Mutating a nanobody against a DUF6915 protein

The target is a DUF6915 domain-containing protein from Bacteroidota: MSAPHIHAISSAKKYGGVMDDYMEIHAKMDCSKGYFPDNRHRVLTHTMFWIQEVMLPIFGHVMTNSDGKIVSVKDICEQHILEDYRQKFIPTPQDFIQEMEFKDWMQNGRSVPESCKKLYKAKRDFSQSNID

The starting nanobody, numbered sequentially along its chain: QVQLVESGGGLVQPGRSLRLSCAASGYTLSLYNTAWYRQAPGKQRELVASINAYGRLYYADSVKGRFTISRDNGKNTVYLQMNSLKPEDTAVYYCNVGADRYWGQGTQVTVSS

The two are predicted to dock like this:
């Protein structure tokens, strides 16, 4: 699997400066990796939603690299995603959701996911109390 | 909810200094990019300076060496120290947090003889 270092080296080659100029950005783009056993972690971080709602608010629209050159943060993030998809596309959230089976728990908690049943009593509604 | 309160604008003579403040509530500035933009009449709003969540700084070429952006995390406030002011710096200055997510109402800076 490509480490953030690989993307940071690519950014330095493409935009100038050094790898360390870009490491913080690429580490954040890949921060979801530890949450999944495979590359489906990218559902969390590899669409324009993550770039616009997380990356830009944290890093700003532009950065200055160590060569003094101004680089678009959005461009760095888009290139990261493109590199992970063989330069072919940037997926949308809909691309991921269309592959996901819809379950009743996703509809405002109409059921309980199997993984949560031990933590929550399946018959209890969290919006109402059985204690009276 | 989120409030950005800008202060420190005014009318000054060329060569003088002003310090703008952007105090935030409902939002922790150290977690996000904070930027100062300015807009002169008839011109597009332009990025003047910014400090991102990691403390990295940006300055437009027109203000390098004269303006300094800084952040006080304890006061949840970002400052723009503007030295050696020129008539060309006359504009409304806006505090922006989160890359266009939140904007202040602006503070007028006028540099004129």
């Amino acid at each position: 699997m490509s480490a953030p270092h690989i993307h940071a080296i690519s950014s330095a080659k493409k935009y100038g400066g050094v790898m360390d100029d870009y490491m913080e950005i690429h580490a954040k783009m890949d921060c979801s990796k530890g949450y999944f056993p495979d590359n489906r972690h990218r559902v969390l971080t590899h669409t324009m939603f993550w770039i616009q709602e997380v990356m830009l608010p944290i890093f700003g629209h532009v950065m200055t690299n160590s060569d003094g050159k101004i680089v678009s943060v959005k461009d760095i993030c888009e290139q990261h995603i493109l590199e992970d998809y063989r330069q072919k596309f940037i997926p949308t959230p809909q691309d991921f959701i269309q592959e996901m089976e819809f379950k009743d728990w996703m509809q405002n908690g109409r059921s309980v996911p199997e993984s949560c049943k031990k933590l929550y009593k399946a018959k209890r509604d969290f919006s109402q109390s059985n204690i009276d | 909810q989120v409030q950005l309160v800008e202060s420190g604008g005014g009318l000054v003579q060329p060569g003088r200094s002003l310090r703008l403040s952007c105090a935030a509530s409902g939002y922790t500035l150290s977690l996000y990019n904070t930027a100062w933009y300015r807009q002169a009449p008839g011109k597009q709003r332009e990025l003047v300076a910014s400090i991102n969540a990691y403390g990295r700084l940006y300055y437009a070429d027109s203000v390098k060496g004269r303006f300094t952006i800084s952040r006080d995390n304890g006061k949840n406030t970002v400052y723009l120290q503007m030295n050696s002011l020129k008539p060309e710096d006359t504009a409304v200055y806006y505090c922006n947090v989160g890359a266009d997510r939140y904007w202040g109402q602006g503070t007028q800076v006028t540099v004129s003889s």

Nothing here is measured experimentally; structures and binding effects are all computational predictions.

Binder Y32 rests on target P57, A53 packs and forms a backbone hydrogen bond with target I58, and L57 grazes target T64. Would Y32G/A53K/L57N compromise the binder's hold?

Prediction: Yes, severely, and no reliable pose emerges. Lysine may crowd the backbone pairing while glycine strips away a ring, but their effects cannot be separated. The start remains the baseline.

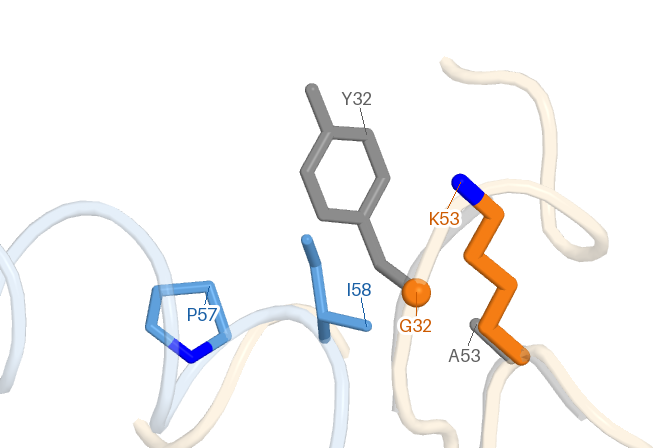
A53K and Y32G near target P57 and I58, with old side chains gray, new ones orange and target residues blue. The close-ups each come from a single predicted structure, whose polar contacts are dashed; a bond that most other predictions lack is treated as absent in the text.

Binder Y58 lies against target V62 and I70, while L57 just reaches target T64. After L57Y/Y58I, does the nanobody bind more or less avidly?

Prediction: Less avidly, so the baseline stands. Binder Y57 still only brushes T64, and binder I58 keeps V62 but trades I70 for target M63. Isoleucine perhaps covers this hydrophobic patch less well than a ring.

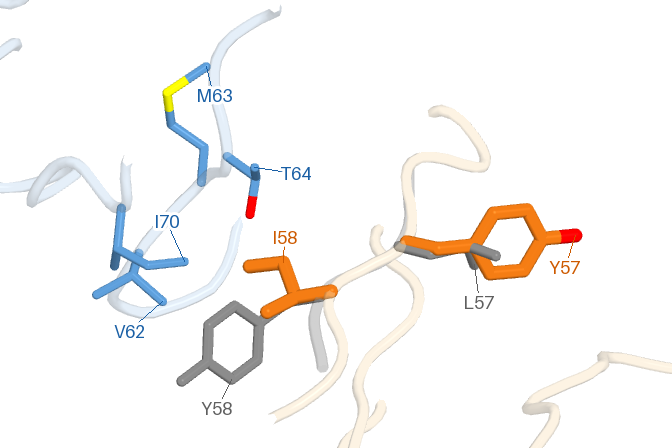
Y58I and L57Y near target V62, M63, T64 and I70.

Binder Y54 contacts target E24, I58 and F59, Y58 covers target V62 and I70, and G98 skims target P57. Would Y54F/Y58D/G98N hurt the grip?

Prediction: Yes, badly; the pose becomes uncertain and the variant is dropped. One plausible cost is placing aspartate's charge against two hydrophobic side chains.

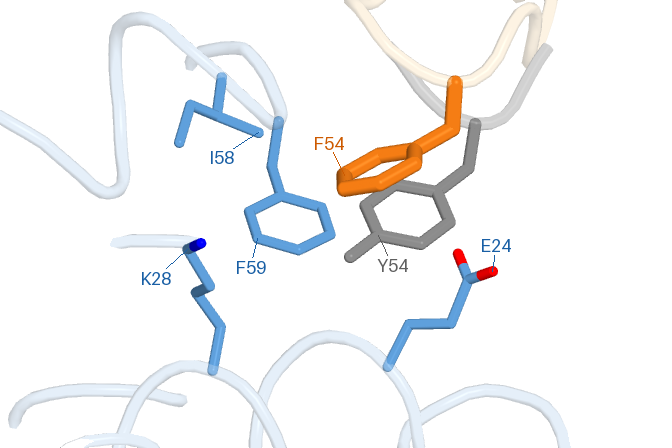
Y54F near target E24, K28, I58 and F59.

Binder R101 forms a salt bridge and a hydrogen bond with target E53 and leans on target P57. Would Y54W/R101Q, which also enlarges the ring beside target F59, compromise the hold?

Prediction: Very likely, and heavily, with no dependable placement. Neutral glutamine cannot keep the salt bridge, though tryptophan's bulk could also be responsible. The baseline stays.

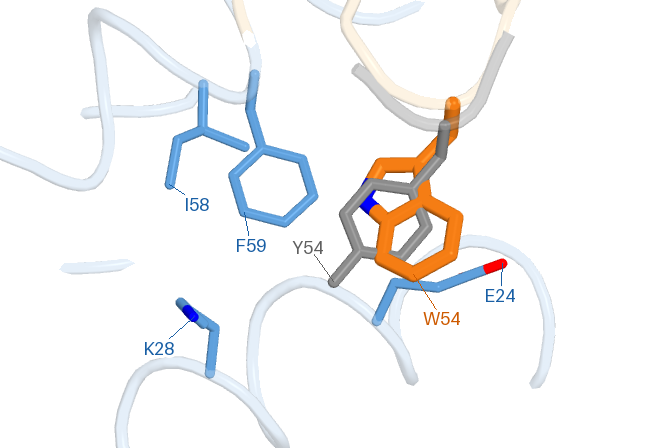
Y54W near target E24, K28, I58 and F59.

Binder A99 sits against target L56 and H61, while Y32 and R101 both touch target P57. After Y32R/A99N/R101Q, is binding more or less avid?

Prediction: Far less avid, and the variant is discarded without a credible pose. The charge pairing with target E53 goes again, and two largely nonpolar contacts may suffer from more polar replacements.

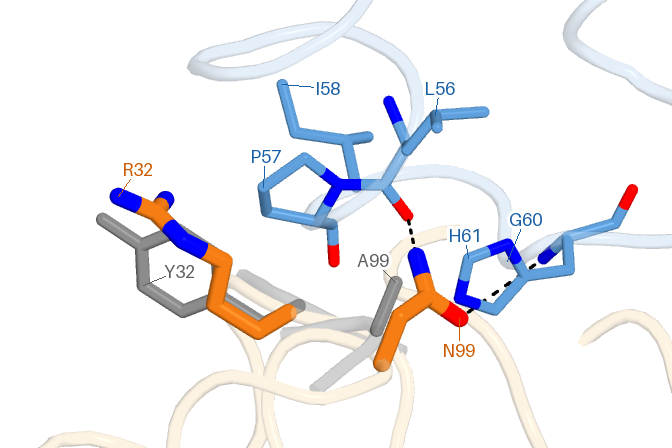
A99N and Y32R near target L56, P57, I58, G60 and H61.

Binder N52 and Y54 both touch target F59, and R56 forms a salt bridge with target E24. Would N52M/Y54F/R56H hurt the grip?

Prediction: Yes, greatly, so nothing carries forward. With the docking uncertain, contacts cannot tell us which mutation matters.

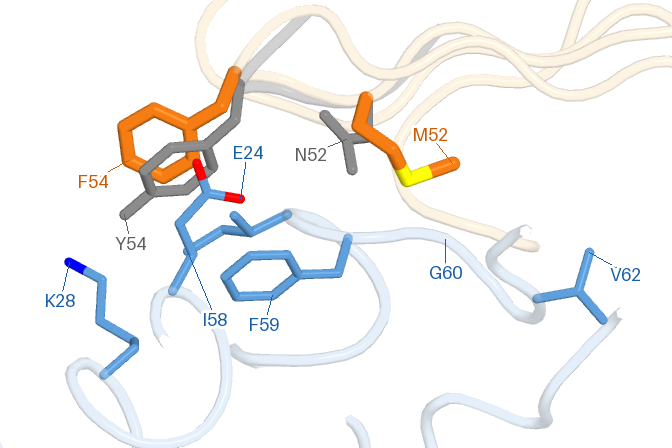
Y54F and N52M, laid onto the baseline pose, near target E24, F59 and G60.

Binder N33 hydrogen-bonds backbone to backbone with target P57 and I58 and packs against target F59 and G60. L57 grazes target T64, and R101 pairs with target E53. Would N33A/L57T/R101D compromise the hold?

Prediction: Yes, drastically, leaving no trustworthy pose. Aspartate facing E53 would turn attraction into repulsion, a reasonable suspect among the three. We keep the baseline.

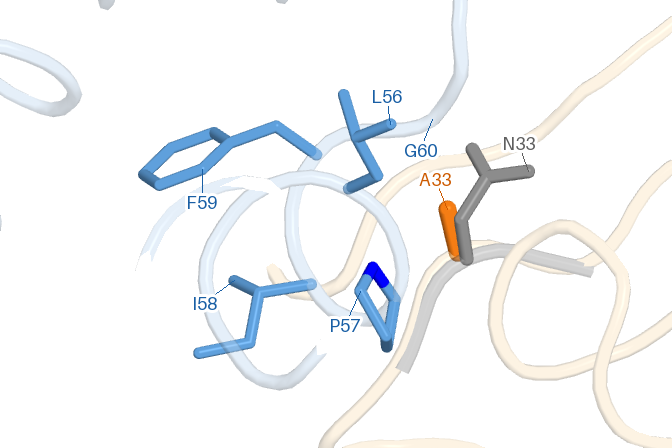
N33A, laid onto the baseline pose, near target P57, I58, F59 and G60.

Binder N52 meets target F59, and Y58 meets target V62 and I70. After N52M/Y58I, does the nanobody bind more or less avidly?

Prediction: Much less avidly, and it too is set aside. The earlier Y58I variant kept a pose and this one has no convincing one, hinting that methionine fits poorly at 52.

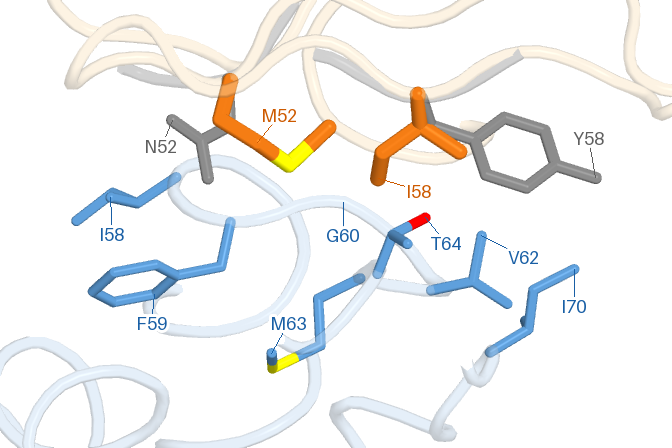
Y58I and N52M, laid onto the baseline pose, near target F59, V62 and I70.

Binder Y58 covers target V62 and I70, while G98 hardly reaches target P57. Would Y58F/G98A hurt the grip?

Prediction: No, it would improve it, and this variant becomes the baseline. F58 keeps both contacts, and A98 now packs against P57. Shedding a hydroxyl may suit the hydrophobic patch, and the added methyl may fill a gap; neither is tested alone.

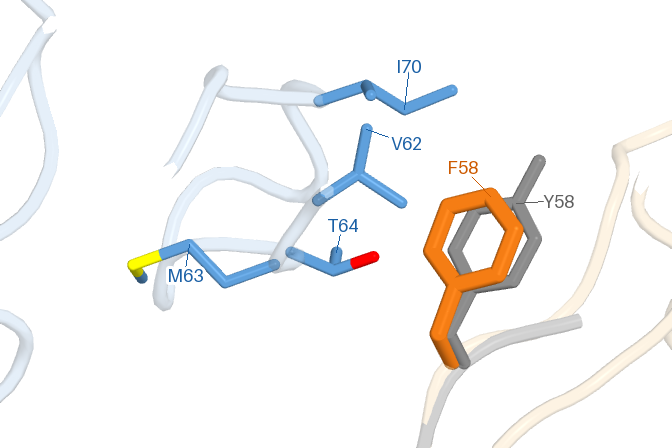
Y58F near target V62, M63, T64 and I70.

In this baseline, binder R56 forms salt bridges with target D20 and E24, and A98 touches target P57. Would R56N/A98V compromise the hold?

Prediction: Yes, sharply; the pose is in doubt and the baseline stays. Asparagine gives up the charge pairs with little packing surface to offer instead, and branched valine may be too large at 98.

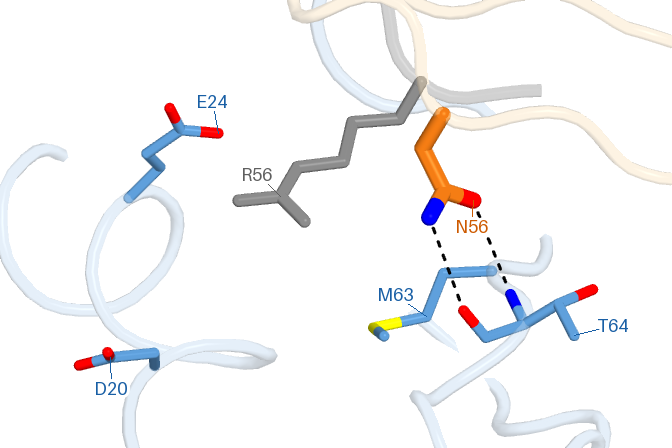
R56N near target D20, E24, M63 and T64.

Binder Y32 lies on target P57, R56 pairs with target D20 and E24, and F58 covers target V62 and I70. After Y32H/R56K/F58I, is binding more or less avid?

Prediction: Far less avid, with no settled pose, so we discard it. Retaining a positive charge at 56 is apparently not enough, and losing the ring at 58 may again contribute.

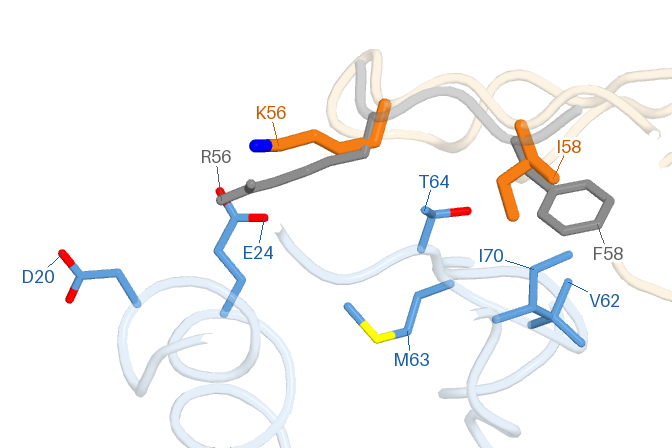
F58I and R56K near target D20, E24, V62 and I70.

Binder F58 rests on target V62 and I70, and A98 on target P57. Would F58L/A98N hurt the grip?

Prediction: Yes, severely; the nanobody cannot be placed reliably, and the baseline holds. Leucine is hydrophobic but lacks a flat face, while asparagine may crowd P57.

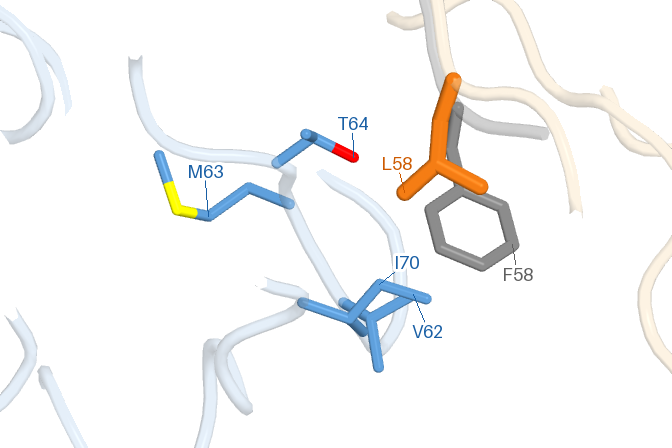
F58L near target V62, M63, T64 and I70.

Binder N33 now makes its backbone hydrogen bond with target P57 alone, and packs on target F59 and G60. Y54 touches target E24, I58 and F59, and F58 touches target V62 and I70. Would N33A/Y54L/F58Y compromise the hold?

Prediction: Yes, substantially, and the variant is dropped. A33 keeps the backbone bond but loses F59 and G60, L54 loses target I58, and Y58 keeps both partners. Binder R101 also slips off P57. The thinner packing, perhaps especially at 33, may explain the decline.

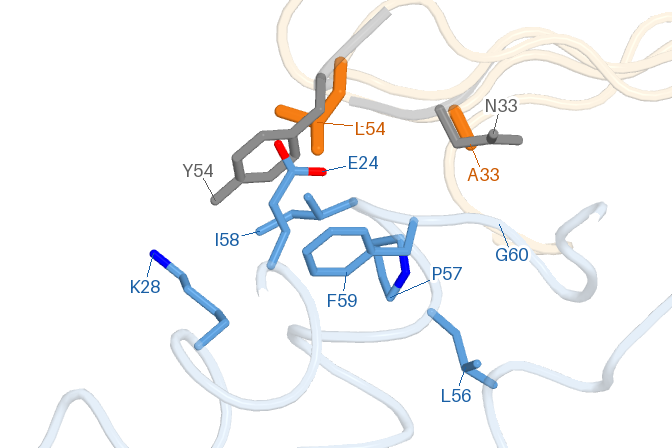
N33A and Y54L near target E24, P57, I58, F59 and G60.

Binder Y54 contacts target E24, I58 and F59, A99 contacts target L56 and H61, and R101 holds target E53 and P57. After Y54F/A99G/R101A, is binding more or less avid?

Prediction: Much less avid, without a dependable pose. Trimming 99 and 101 probably removes both packing and the salt bridge from CDR3. The baseline is unchanged.

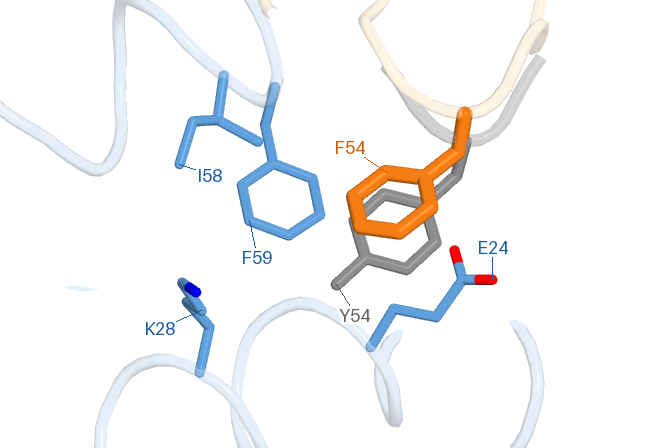
Y54F near target E24, K28, I58 and F59.

Binder N33 nestles against target P57, F59 and G60, and F58 against target V62 and I70. Would N33Q/F58W hurt the grip?

Prediction: Yes, greatly; the pose is unresolved and neither mutation is kept. Both preserve the general chemistry but add size, so these sites may have little spare room.

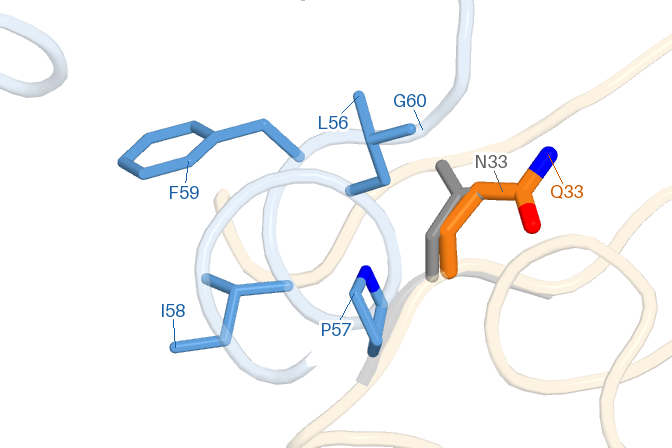
N33Q near target L56, P57, I58, F59 and G60.

Binder Y54 touches target E24, I58 and F59, R56 forms salt bridges with target D20 and E24, and A98 touches target P57. Would Y54P/R56W/A98G compromise the hold?

Prediction: Unlikely; the hold would probably tighten, making this the new baseline. W56 gives up the salt bridges but spreads across target E24, I25, F59 and M63. P54 keeps E24 and F59, G98 only skims P57, and binder N52 gains a hydrogen bond to the F59 backbone. Broad hydrophobic packing may outweigh the lost charge pairs, and proline may steady the loop, but the credit belongs to the combination.

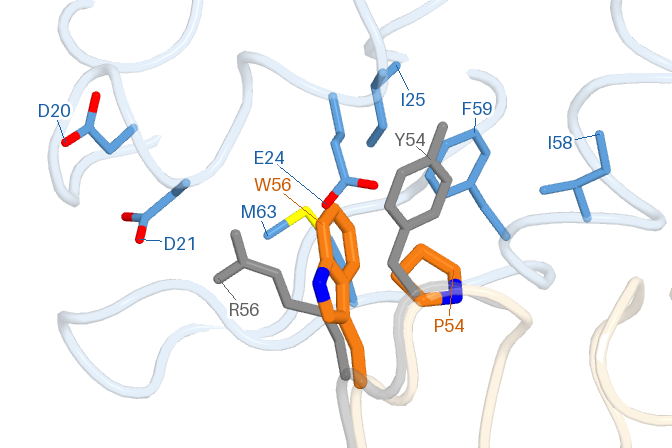
R56W and Y54P near target D20, E24, I25, I58, F59 and M63.

The best design overall carries Y54P/R56W/Y58F, with position 98 back to glycine. It has a confidently modelled interface and is predicted to bind far better than the start: QVQLVESGGGLVQPGRSLRLSCAASGYTLSLYNTAWYRQAPGKQRELVASINAPGWLFYADSVKGRFTISRDNGKNTVYLQMNSLKPEDTAVYYCNVGADRYWGQGTQVTVSS

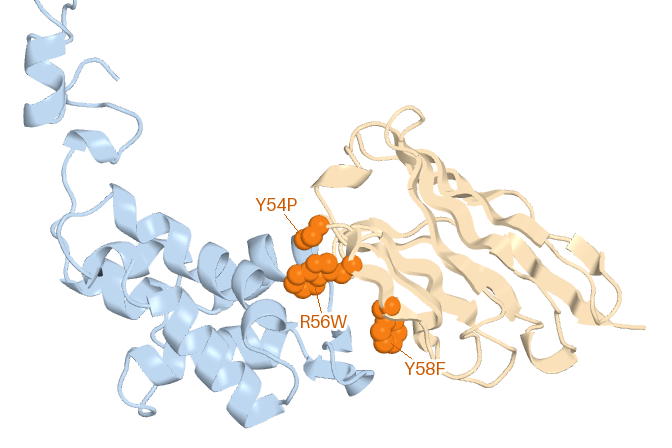
The final complex, with the target pale blue, the binder pale orange and side chains that differ from the start as orange spheres.

What does this target want? The predictions favor a close fit around its P57 to G60 stretch: binder Y32 on P57, backbone hydrogen bonds from N33 and A53, and compact, polar N52 bonding to the F59 backbone. In CDR2 they favor tryptophan at 56, accompanied by proline at 54, over target E24, I25, F59 and M63, plus phenylalanine at 58 over target V62 and I70. In CDR3 they favor glycine or alanine at 98, small A99 against target L56 and H61, D100 hydrogen-bonding to H61, and positively charged R101 facing target E53.

The predictions argue against removing or reversing the charge at binder position 101, resizing 33, enlarging 52 or 53, going beyond alanine at 98, and putting aliphatic, charged or oversized side chains at 58. Since every variant combines mutations, each of these preferences remains an inference.